Scientist: This site on a Bacteroidales lysozyme mixes greasy helical side chains with charged ones. How can a minibinder cover the first kind without stranding the second away from water?

The target is MSTQENNQYSPTSGNQHISIRGIKLIKDFESLRLKAYRCPAGVWTIGYGHTAGVRPHDTIDELEAERLLVNDLIPIEELVIRECDSINQNQLDALVSFVFNVGISAFLRSTLLRCVKANPANPNIRNEFARWNKAKGVLLAGLIRRRRAEANLYFA

The starting binder is MTDKEKARIVVLALLLTGLGIDTDEQMEQMKKAIKELLLDSGNKKAYRYALRRADQVRREKKAEQ

Here is the predicted structure of the unmutated complex.
């Protein structure tokens, strides 16, 4: 018997993907590079932080950068939904943006995730976003702004 | 990657580059871009899904207003 497709579009299966609002939040805080470059860790990188299969001298256009970003977000979306099965679209968008920036391993060990799992409405979740404001031990104003924007989206 | 996933990614990427869906003229440009990316490259099934997806996004956006 062939599989029926209607269930994939039902409201009960909503919140499977980051919204365009959530992707625009990520893009506000990520630099776009259309030519391959080496990140500080020495990894060949292109677009909005994409690394898989990138070779020196690769070039892409803006549309391909968007395609790579959307595709790179899929495993993050799946992880957040798997860990947080009772969140709304804004909460999904904010958490996906957070994981994209801090990484899957850091998210899985975070107090933020534990708070969201216990009660996604807990107002202390704003503070749990805010704690993630350093890179290599250095407090960064850009990360403070990013965490605030993510927390604002989470509670919007 | 399924044809539905390809369609979603293409429509979303086009929206993210600034292509609109609010007016009939914008929708015609969206449909032209979808055709060039999917139908013209032999992805007929994904093309049909992308047209439906673009219509759905426009309807959902209007419902939010």
């Amino acid at each position: 018997m062939s599989t029926q497709e209607n269930n994939q579009y039902s409201p009960t299966s909503g919140n499977q993907h980051i919204s365009i609002r959530g992707i625009k939040l990520i893009k506000d805080f990520e630099s776009l590079r259309l030519k391959a470059y080496r990140c500080p860790a020495g990894v060949w990188t292109i677009g909005y932080g994409h690394t898989a299969g990138v070779r020196p001298h690769d070039t892409i256009d803006e549309l391909e950068a968007e395609r790579l970003l959307v595709n790179d977000l899929i495993p993050i979306e799946e992880l957040v939904i798997r860990e947080c099965d009772s969140i709304n679209q804004n909460q999904l968008d904010a958490l996906v943006s957070f994981v994209f920036n801090v990484g899957i391993s850091a998210f899985l060990r975070s107090t933020l995730l534990r708070c969201v799992k216990a009660n996604p409405a807990n107002p202390n979740i704003r503070n749990e976003f805010a704690r993630w404001n350093k890179a290599k031990g250095v407090l960064l104003a850009g990360l403070i702004r990013r965490r605030r924007a993510e927390a604002n989206l989470y509670f919007a | 990657m399924t044809d539905k996933e390809k369609a979603r990614i293409v429509v979303l990427a086009l929206l993210l580059t600034g292509l609109g869906i609010d007016t009939d003229e914008q929708m015609e440009q969206m449909k032209k871009a979808i055709k060039e990316l999917l139908l013209d490259s032999g992805n007929k099934k994904a093309y049909r899904y992308a047209l439906r997806r673009a219509d759905q996004v426009r309807r959902e956006k209007k419902a939010e207003q």

Colleague: That depends on each side chain's fit. Every structure and binding effect here is a computational judgment of a modelled interface, not a measurement.

Scientist: Evaluate K4S with L16M. Binder K4 has no steady partner, while L16 rests against target I20, I23 and E66.

Colleague: Predicted affinity falls sharply, leaving no reliable pose. Flexible methionine may fill leucine's space poorly, though either substitution could be responsible.

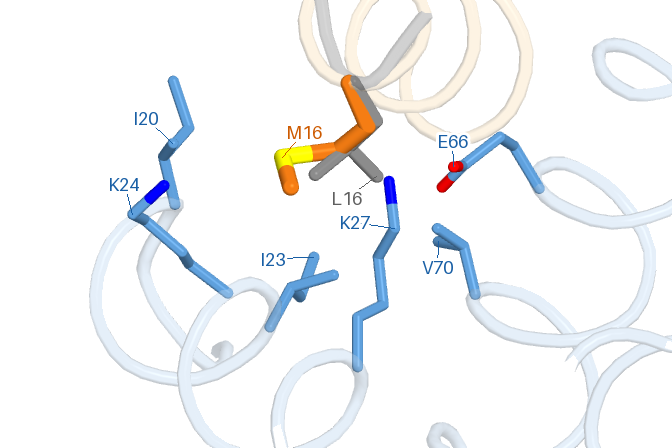
L16M near target I20, I23 and E66, with the old side chain gray, the new one orange and target residues blue. Here and below, any dashes link polar atoms that lie close in one sampled model; the discussion ignores those that don't recur across predictions.

Scientist: True or false: A13L with L15I costs binding. In the first helix, A13 meets target E66 and R67, and L15 meets I20.

Colleague: True, heavily, in the prediction. The binder finds no convincing placement, perhaps because leucine needs more room than alanine has.

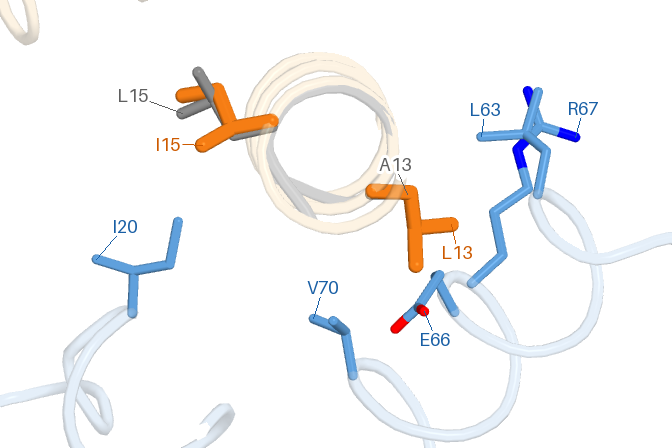
A13L and L15I, overlaid on the starting pose, near target I20, E66 and R67.

Scientist: Better, worse or tie for M1H with I9Y? M1 grazes target N71, and I9 lies against R67 and V70.

Colleague: Far worse, as modelled, with no dependable pose. Tyrosine's ring may be too bulky against that target helix.

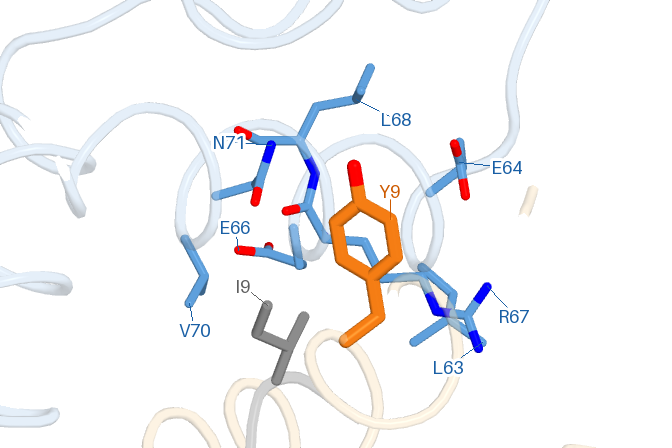
I9Y, overlaid on the starting pose, near target R67, V70 and N71.

Scientist: How do K4R and L16N change engagement? Only L16 has steady contacts, including target I20 and I23.

Colleague: Predicted engagement weakens greatly, and the placement becomes uncertain. Polar asparagine is probably a poor companion for two isoleucines.

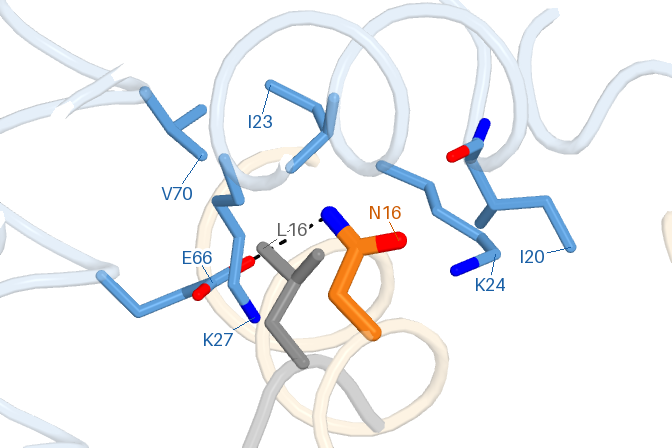
L16N beside target I20, I23 and E66.

Scientist: What do K4L and L37W do to affinity? K4 has no regular contact, and second-helix L37 touches target L63.

Colleague: Computed affinity drops steeply, without a trustworthy pose. Tryptophan might crowd target L63.

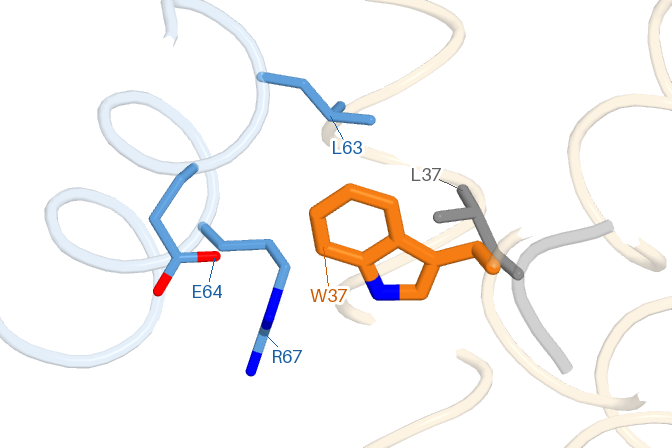
L37W beside target L63, E64 and R67.

Scientist: Would T17I with E36K cost binding? T17 sits against target E62 and L63, while E36 has no steady partner.

Colleague: No, it gains predicted binding and becomes the current lead. The pose shifts, I17 keeps both neighbours, and K36 makes no lasting contact. Isoleucine may suit target L63 better than threonine's hydroxyl does, but neither substitution is tested alone.

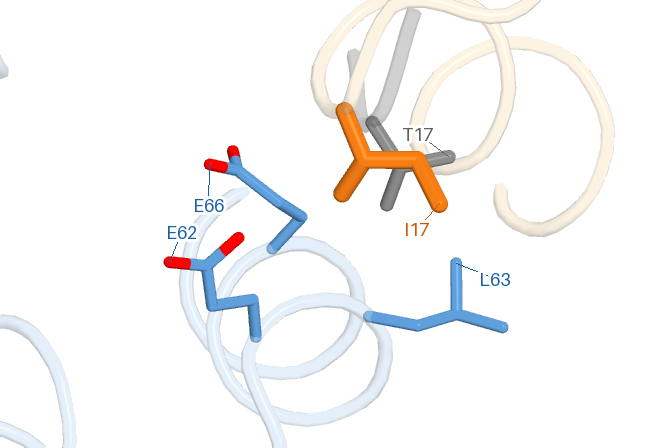
T17I beside target E62, L63 and E66.

Scientist: Against that lead, how would you tag V10F with N43D? V10 brushes target R67, and loop residue N43 has no stable contact.

Colleague: Much worse in the prediction. No clear pose emerges, so contacts cannot explain why.

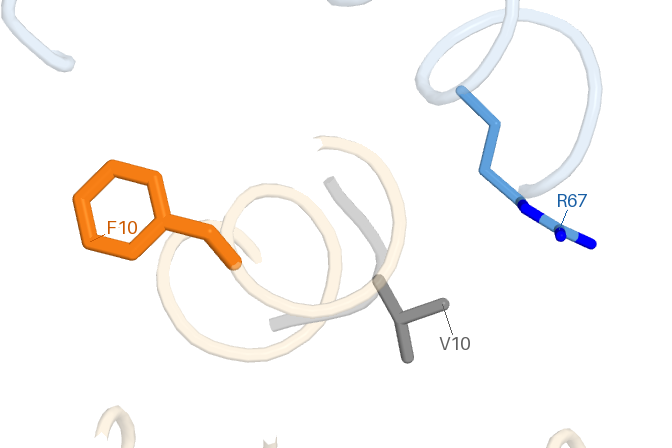
V10F, overlaid on the lead's pose, near target R67.

Scientist: How does engagement respond to A13K with E28A? A13 nestles against target E66 and R67, while E28 lacks a steady partner.

Colleague: It is predicted to weaken severely, with no settled placement. Lysine may bring too much length, and positive charge, beside target R67.

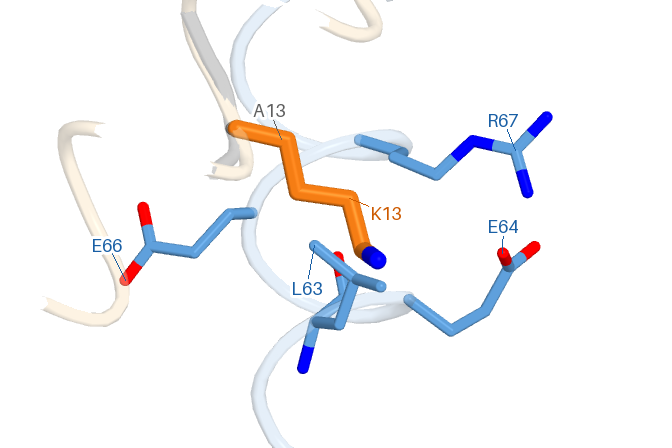
A13K, overlaid on the lead's pose, near target E66 and R67.

Scientist: Evaluate E5H with V10Q. E5 has no consistent contact, and V10 just reaches target R67.

Colleague: Expected affinity decreases greatly, and the pose is unresolved. Such sparse original contacts don't account for the loss.

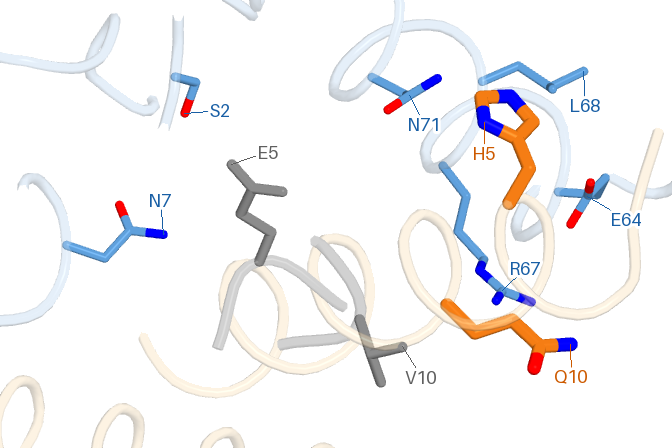
E5H and V10Q, overlaid on the lead's pose, near target R67 and N71.

Scientist: True or false: L16I with L37F loses binding. L16 meets target I20, I23 and E66, and L37 meets L63.

Colleague: True, a large predicted loss, with no credible pose. Both replacements remain hydrophobic, suggesting that shape matters at one or both positions.

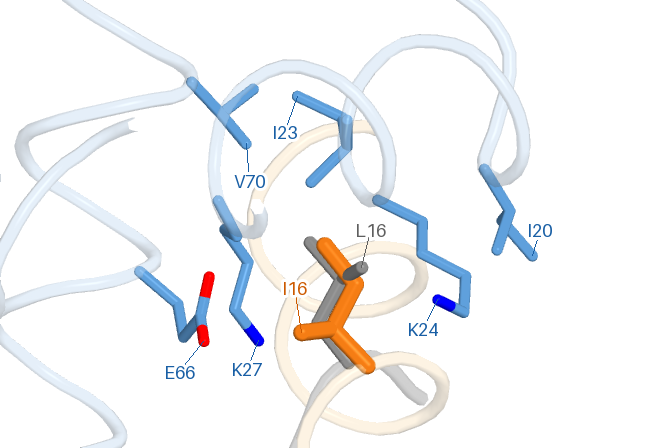
L16I beside target I20, I23 and E66.

Scientist: Better, worse or tie for I9F with L16W? I9 now touches target R67, V70 and N71, while L16 covers the isoleucine pair.

Colleague: Far worse, as computed. The binder has no reliable seat, possibly because two large rings hold its helix off the surface.

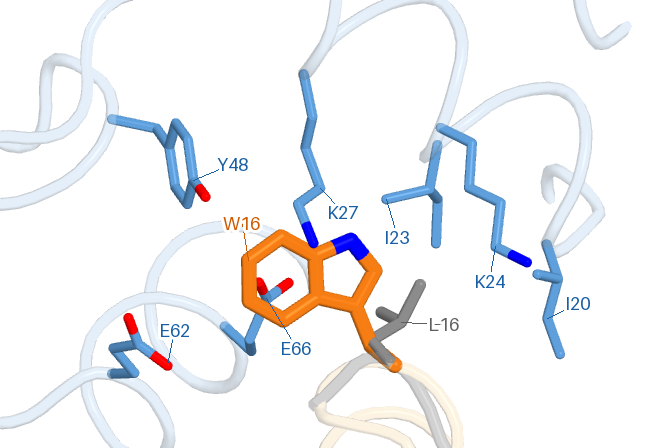
L16W, overlaid on the lead's pose, near target I20, I23 and E66.

Scientist: How would L14N with L16V alter engagement? L14 leans on target L63, and L16 on I20, I23 and E66.

Colleague: Modelled engagement is much weaker, and no firm pose remains. Both substitutions remove hydrocarbon that probably helps bury those nonpolar residues.

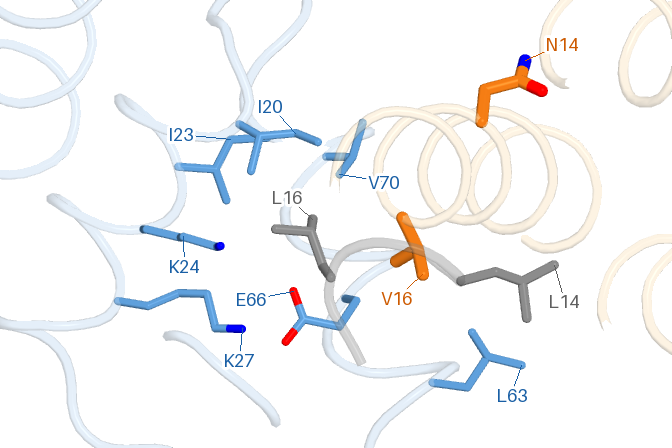
L16V and L14N, overlaid on the lead's pose, near target I20, I23 and L63.

Scientist: What happens to affinity with E5D and L37E? E5 has no steady partner, and L37 contacts target L63.

Colleague: Predicted affinity increases, making this mutant the current lead. E37 still touches target L63 and adds a salt bridge to R67. Binder D5 has no steady contact, but binder R8 gains a bridge to target E77. Glutamate plausibly offers both packing and charge pairing, though D5 may contribute.

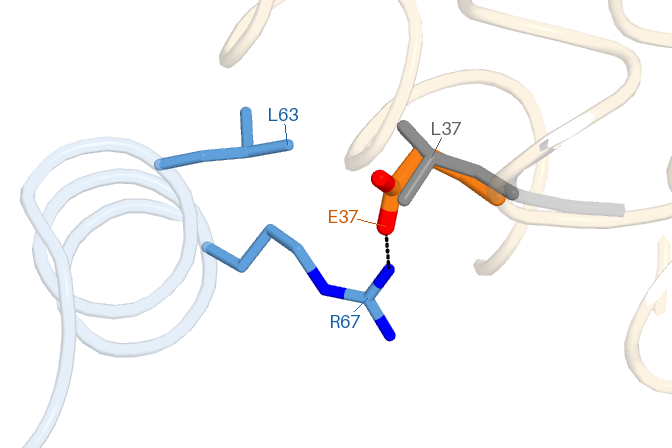
L37E beside target L63 and R67.

Scientist: Does R8S with L15Y cost binding? R8 touches target H17 and pairs with E77, while L15 now only skims I20.

Colleague: Yes, the predicted loss is large. S8 keeps H17 but loses the bridge, while Y15 touches target I20 and K24, hydrogen bonding to the latter. The shifted pose brings binder K61 onto I20, but separates binder L16 from I20 and E37 from L63. Binder D5 also approaches target E78, so repulsion and lost contacts may outweigh the gains.

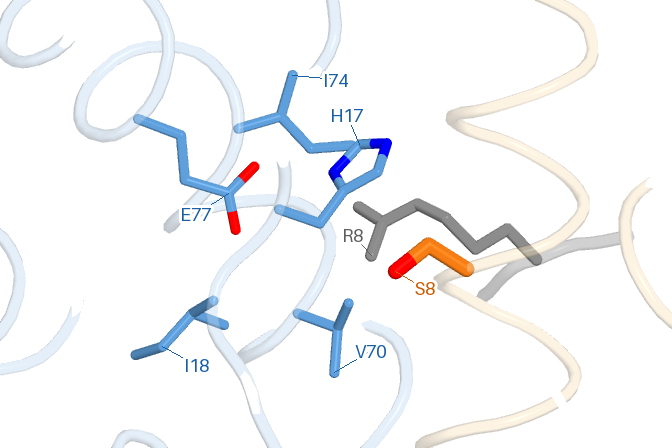
R8S near target H17, I18 and E77.

Scientist: Tag R8A with E37D. R8 and E37 bridge to target E77 and R67, and touch H17 and L63, respectively.

Colleague: Far worse, by prediction. A8 retains only H17, and the shorter D37 keeps its bridge but loses L63. The pose shifts, again putting binder D5 near target E78. Both mutants lacking R8 suggest that its bridge helps position the helix.

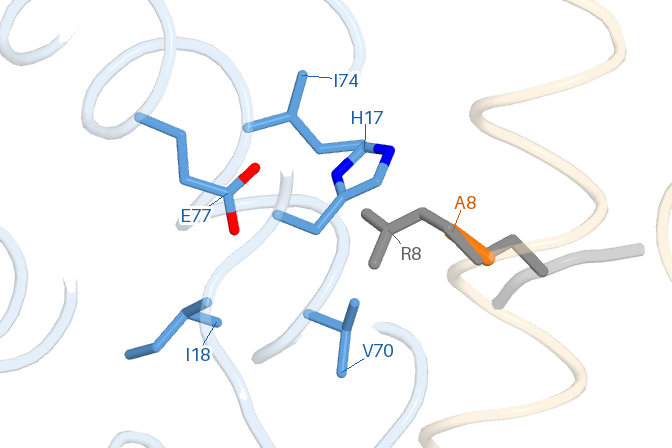
R8A near target H17, I74 and E77.

Scientist: How do L12W and E37V affect engagement? L12 contacts target I20, I23 and V70, while E37 holds L63 and R67.

Colleague: Computed engagement weakens greatly. W12 keeps its neighbours and adds target I18, but V37 scarcely reaches either partner. The lost salt bridge may matter most, though tryptophan could also fit badly.

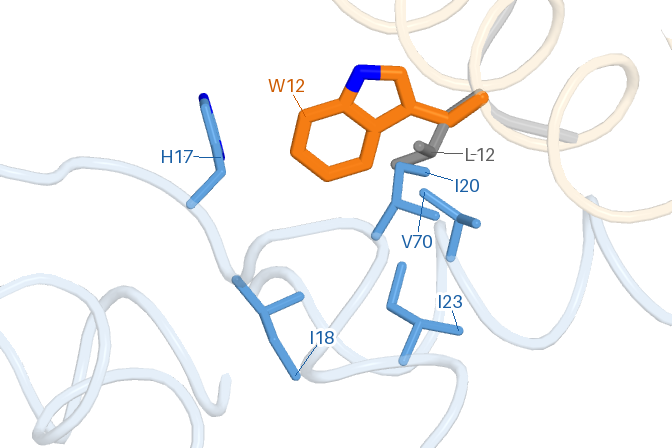
L12W near target I18, I20, I23 and V70, with the earlier binder overlaid on the mutant's pose.

Scientist: Evaluate V10E with A13I. V10 lightly touches target R67, and A13 sits against E66 and R67.

Colleague: Predicted affinity plunges, with no dependable placement. As with leucine and lysine at binder position 13, crowding is a plausible cause.

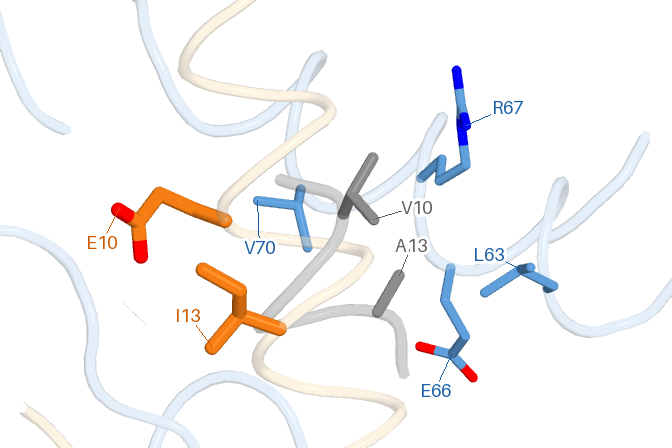
A13I and V10E, overlaid on the lead's pose, near target E66 and R67.

Scientist: True or false: L12M with L14D sacrifices binding. L12 covers target I20, I23 and V70, and L14 covers L63.

Colleague: True, modelled binding falls a long way, and the pose is uncertain. Burying aspartate's charge against leucine would probably be costly.

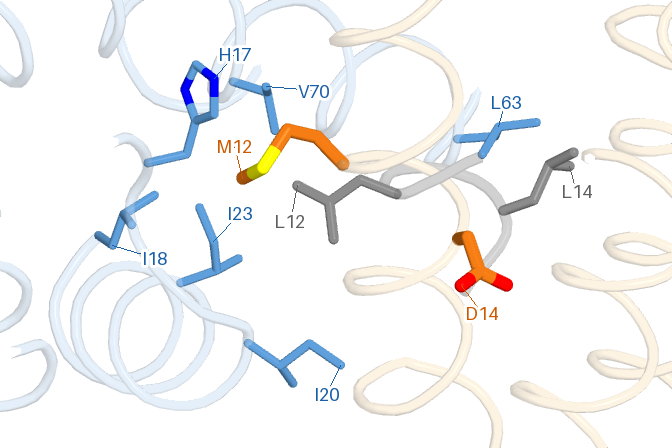
L12M and L14D near target I20, I23, L63 and V70.

Scientist: Better, worse or tie for M30F with R53Y? Neither second-helix M30 nor third-helix R53 steadily contacts the target.

Colleague: Better, as predicted, so this becomes the current lead. The pose shifts and Y53 rests on target loop residue P11, while F30 has no steady target contact. Aromatic rings often stack well on proline, which may explain the gain, although F30 could help indirectly.

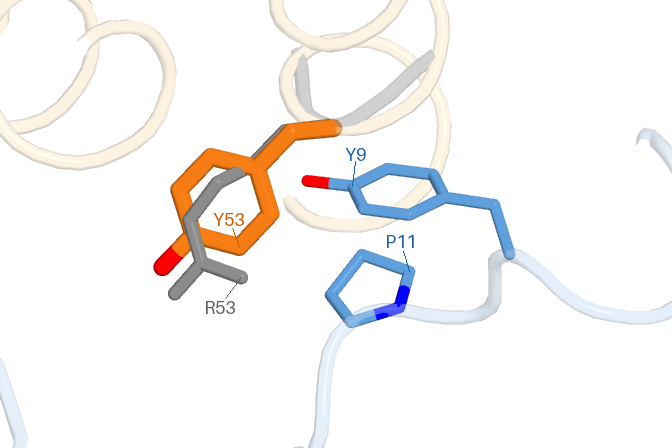
R53Y near target Y9 and P11, with the earlier binder overlaid on the mutant's pose.

Scientist: Which design comes out best overall?

Colleague: That one, carrying E5D, T17I, M30F, E36K, L37E and R53Y. It is predicted to bind far better than the start, with a confidently modelled interface.

Its sequence is MTDKDKARIVVLALLLIGLGIDTDEQMEQFKKAIKKELLDSGNKKAYRYALRYADQVRREKKAEQ

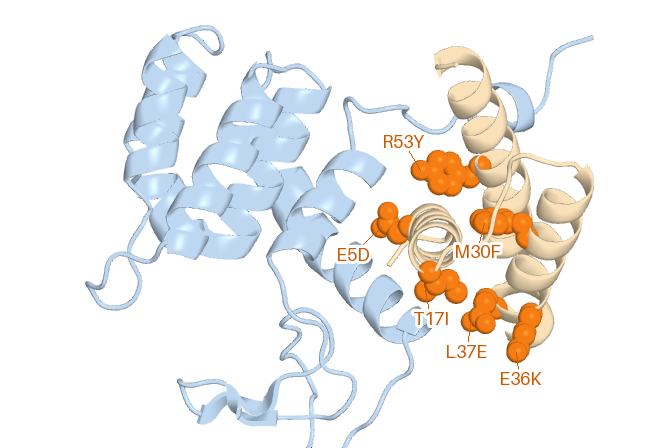
The final complex, with the target pale blue, the binder pale orange and side chains that differ from the start as orange spheres.

Scientist: So what does this target want from a binder?

Colleague: The predictions favor an aliphatic face on the first helix: I9 and L12 on target V70, L15 on I20, L16 on I20 and I23, and L14 and I17 on L63. Small A13 fits against target E66 and R67.

Around that face, they favor long, complementary charges. Binder E37 pairs with target R67, and R8 pairs with target E77 while hydrogen bonding to the backbone of I18. Binder D5 on target I74 and aromatic Y53 on target P11 extend the interface.

They disfavor mutants that enlarge A13, put rings at position 9, replace L16, make L14 polar or remove either salt bridge. Because the substitutions come in pairs, each single-position preference remains an inference.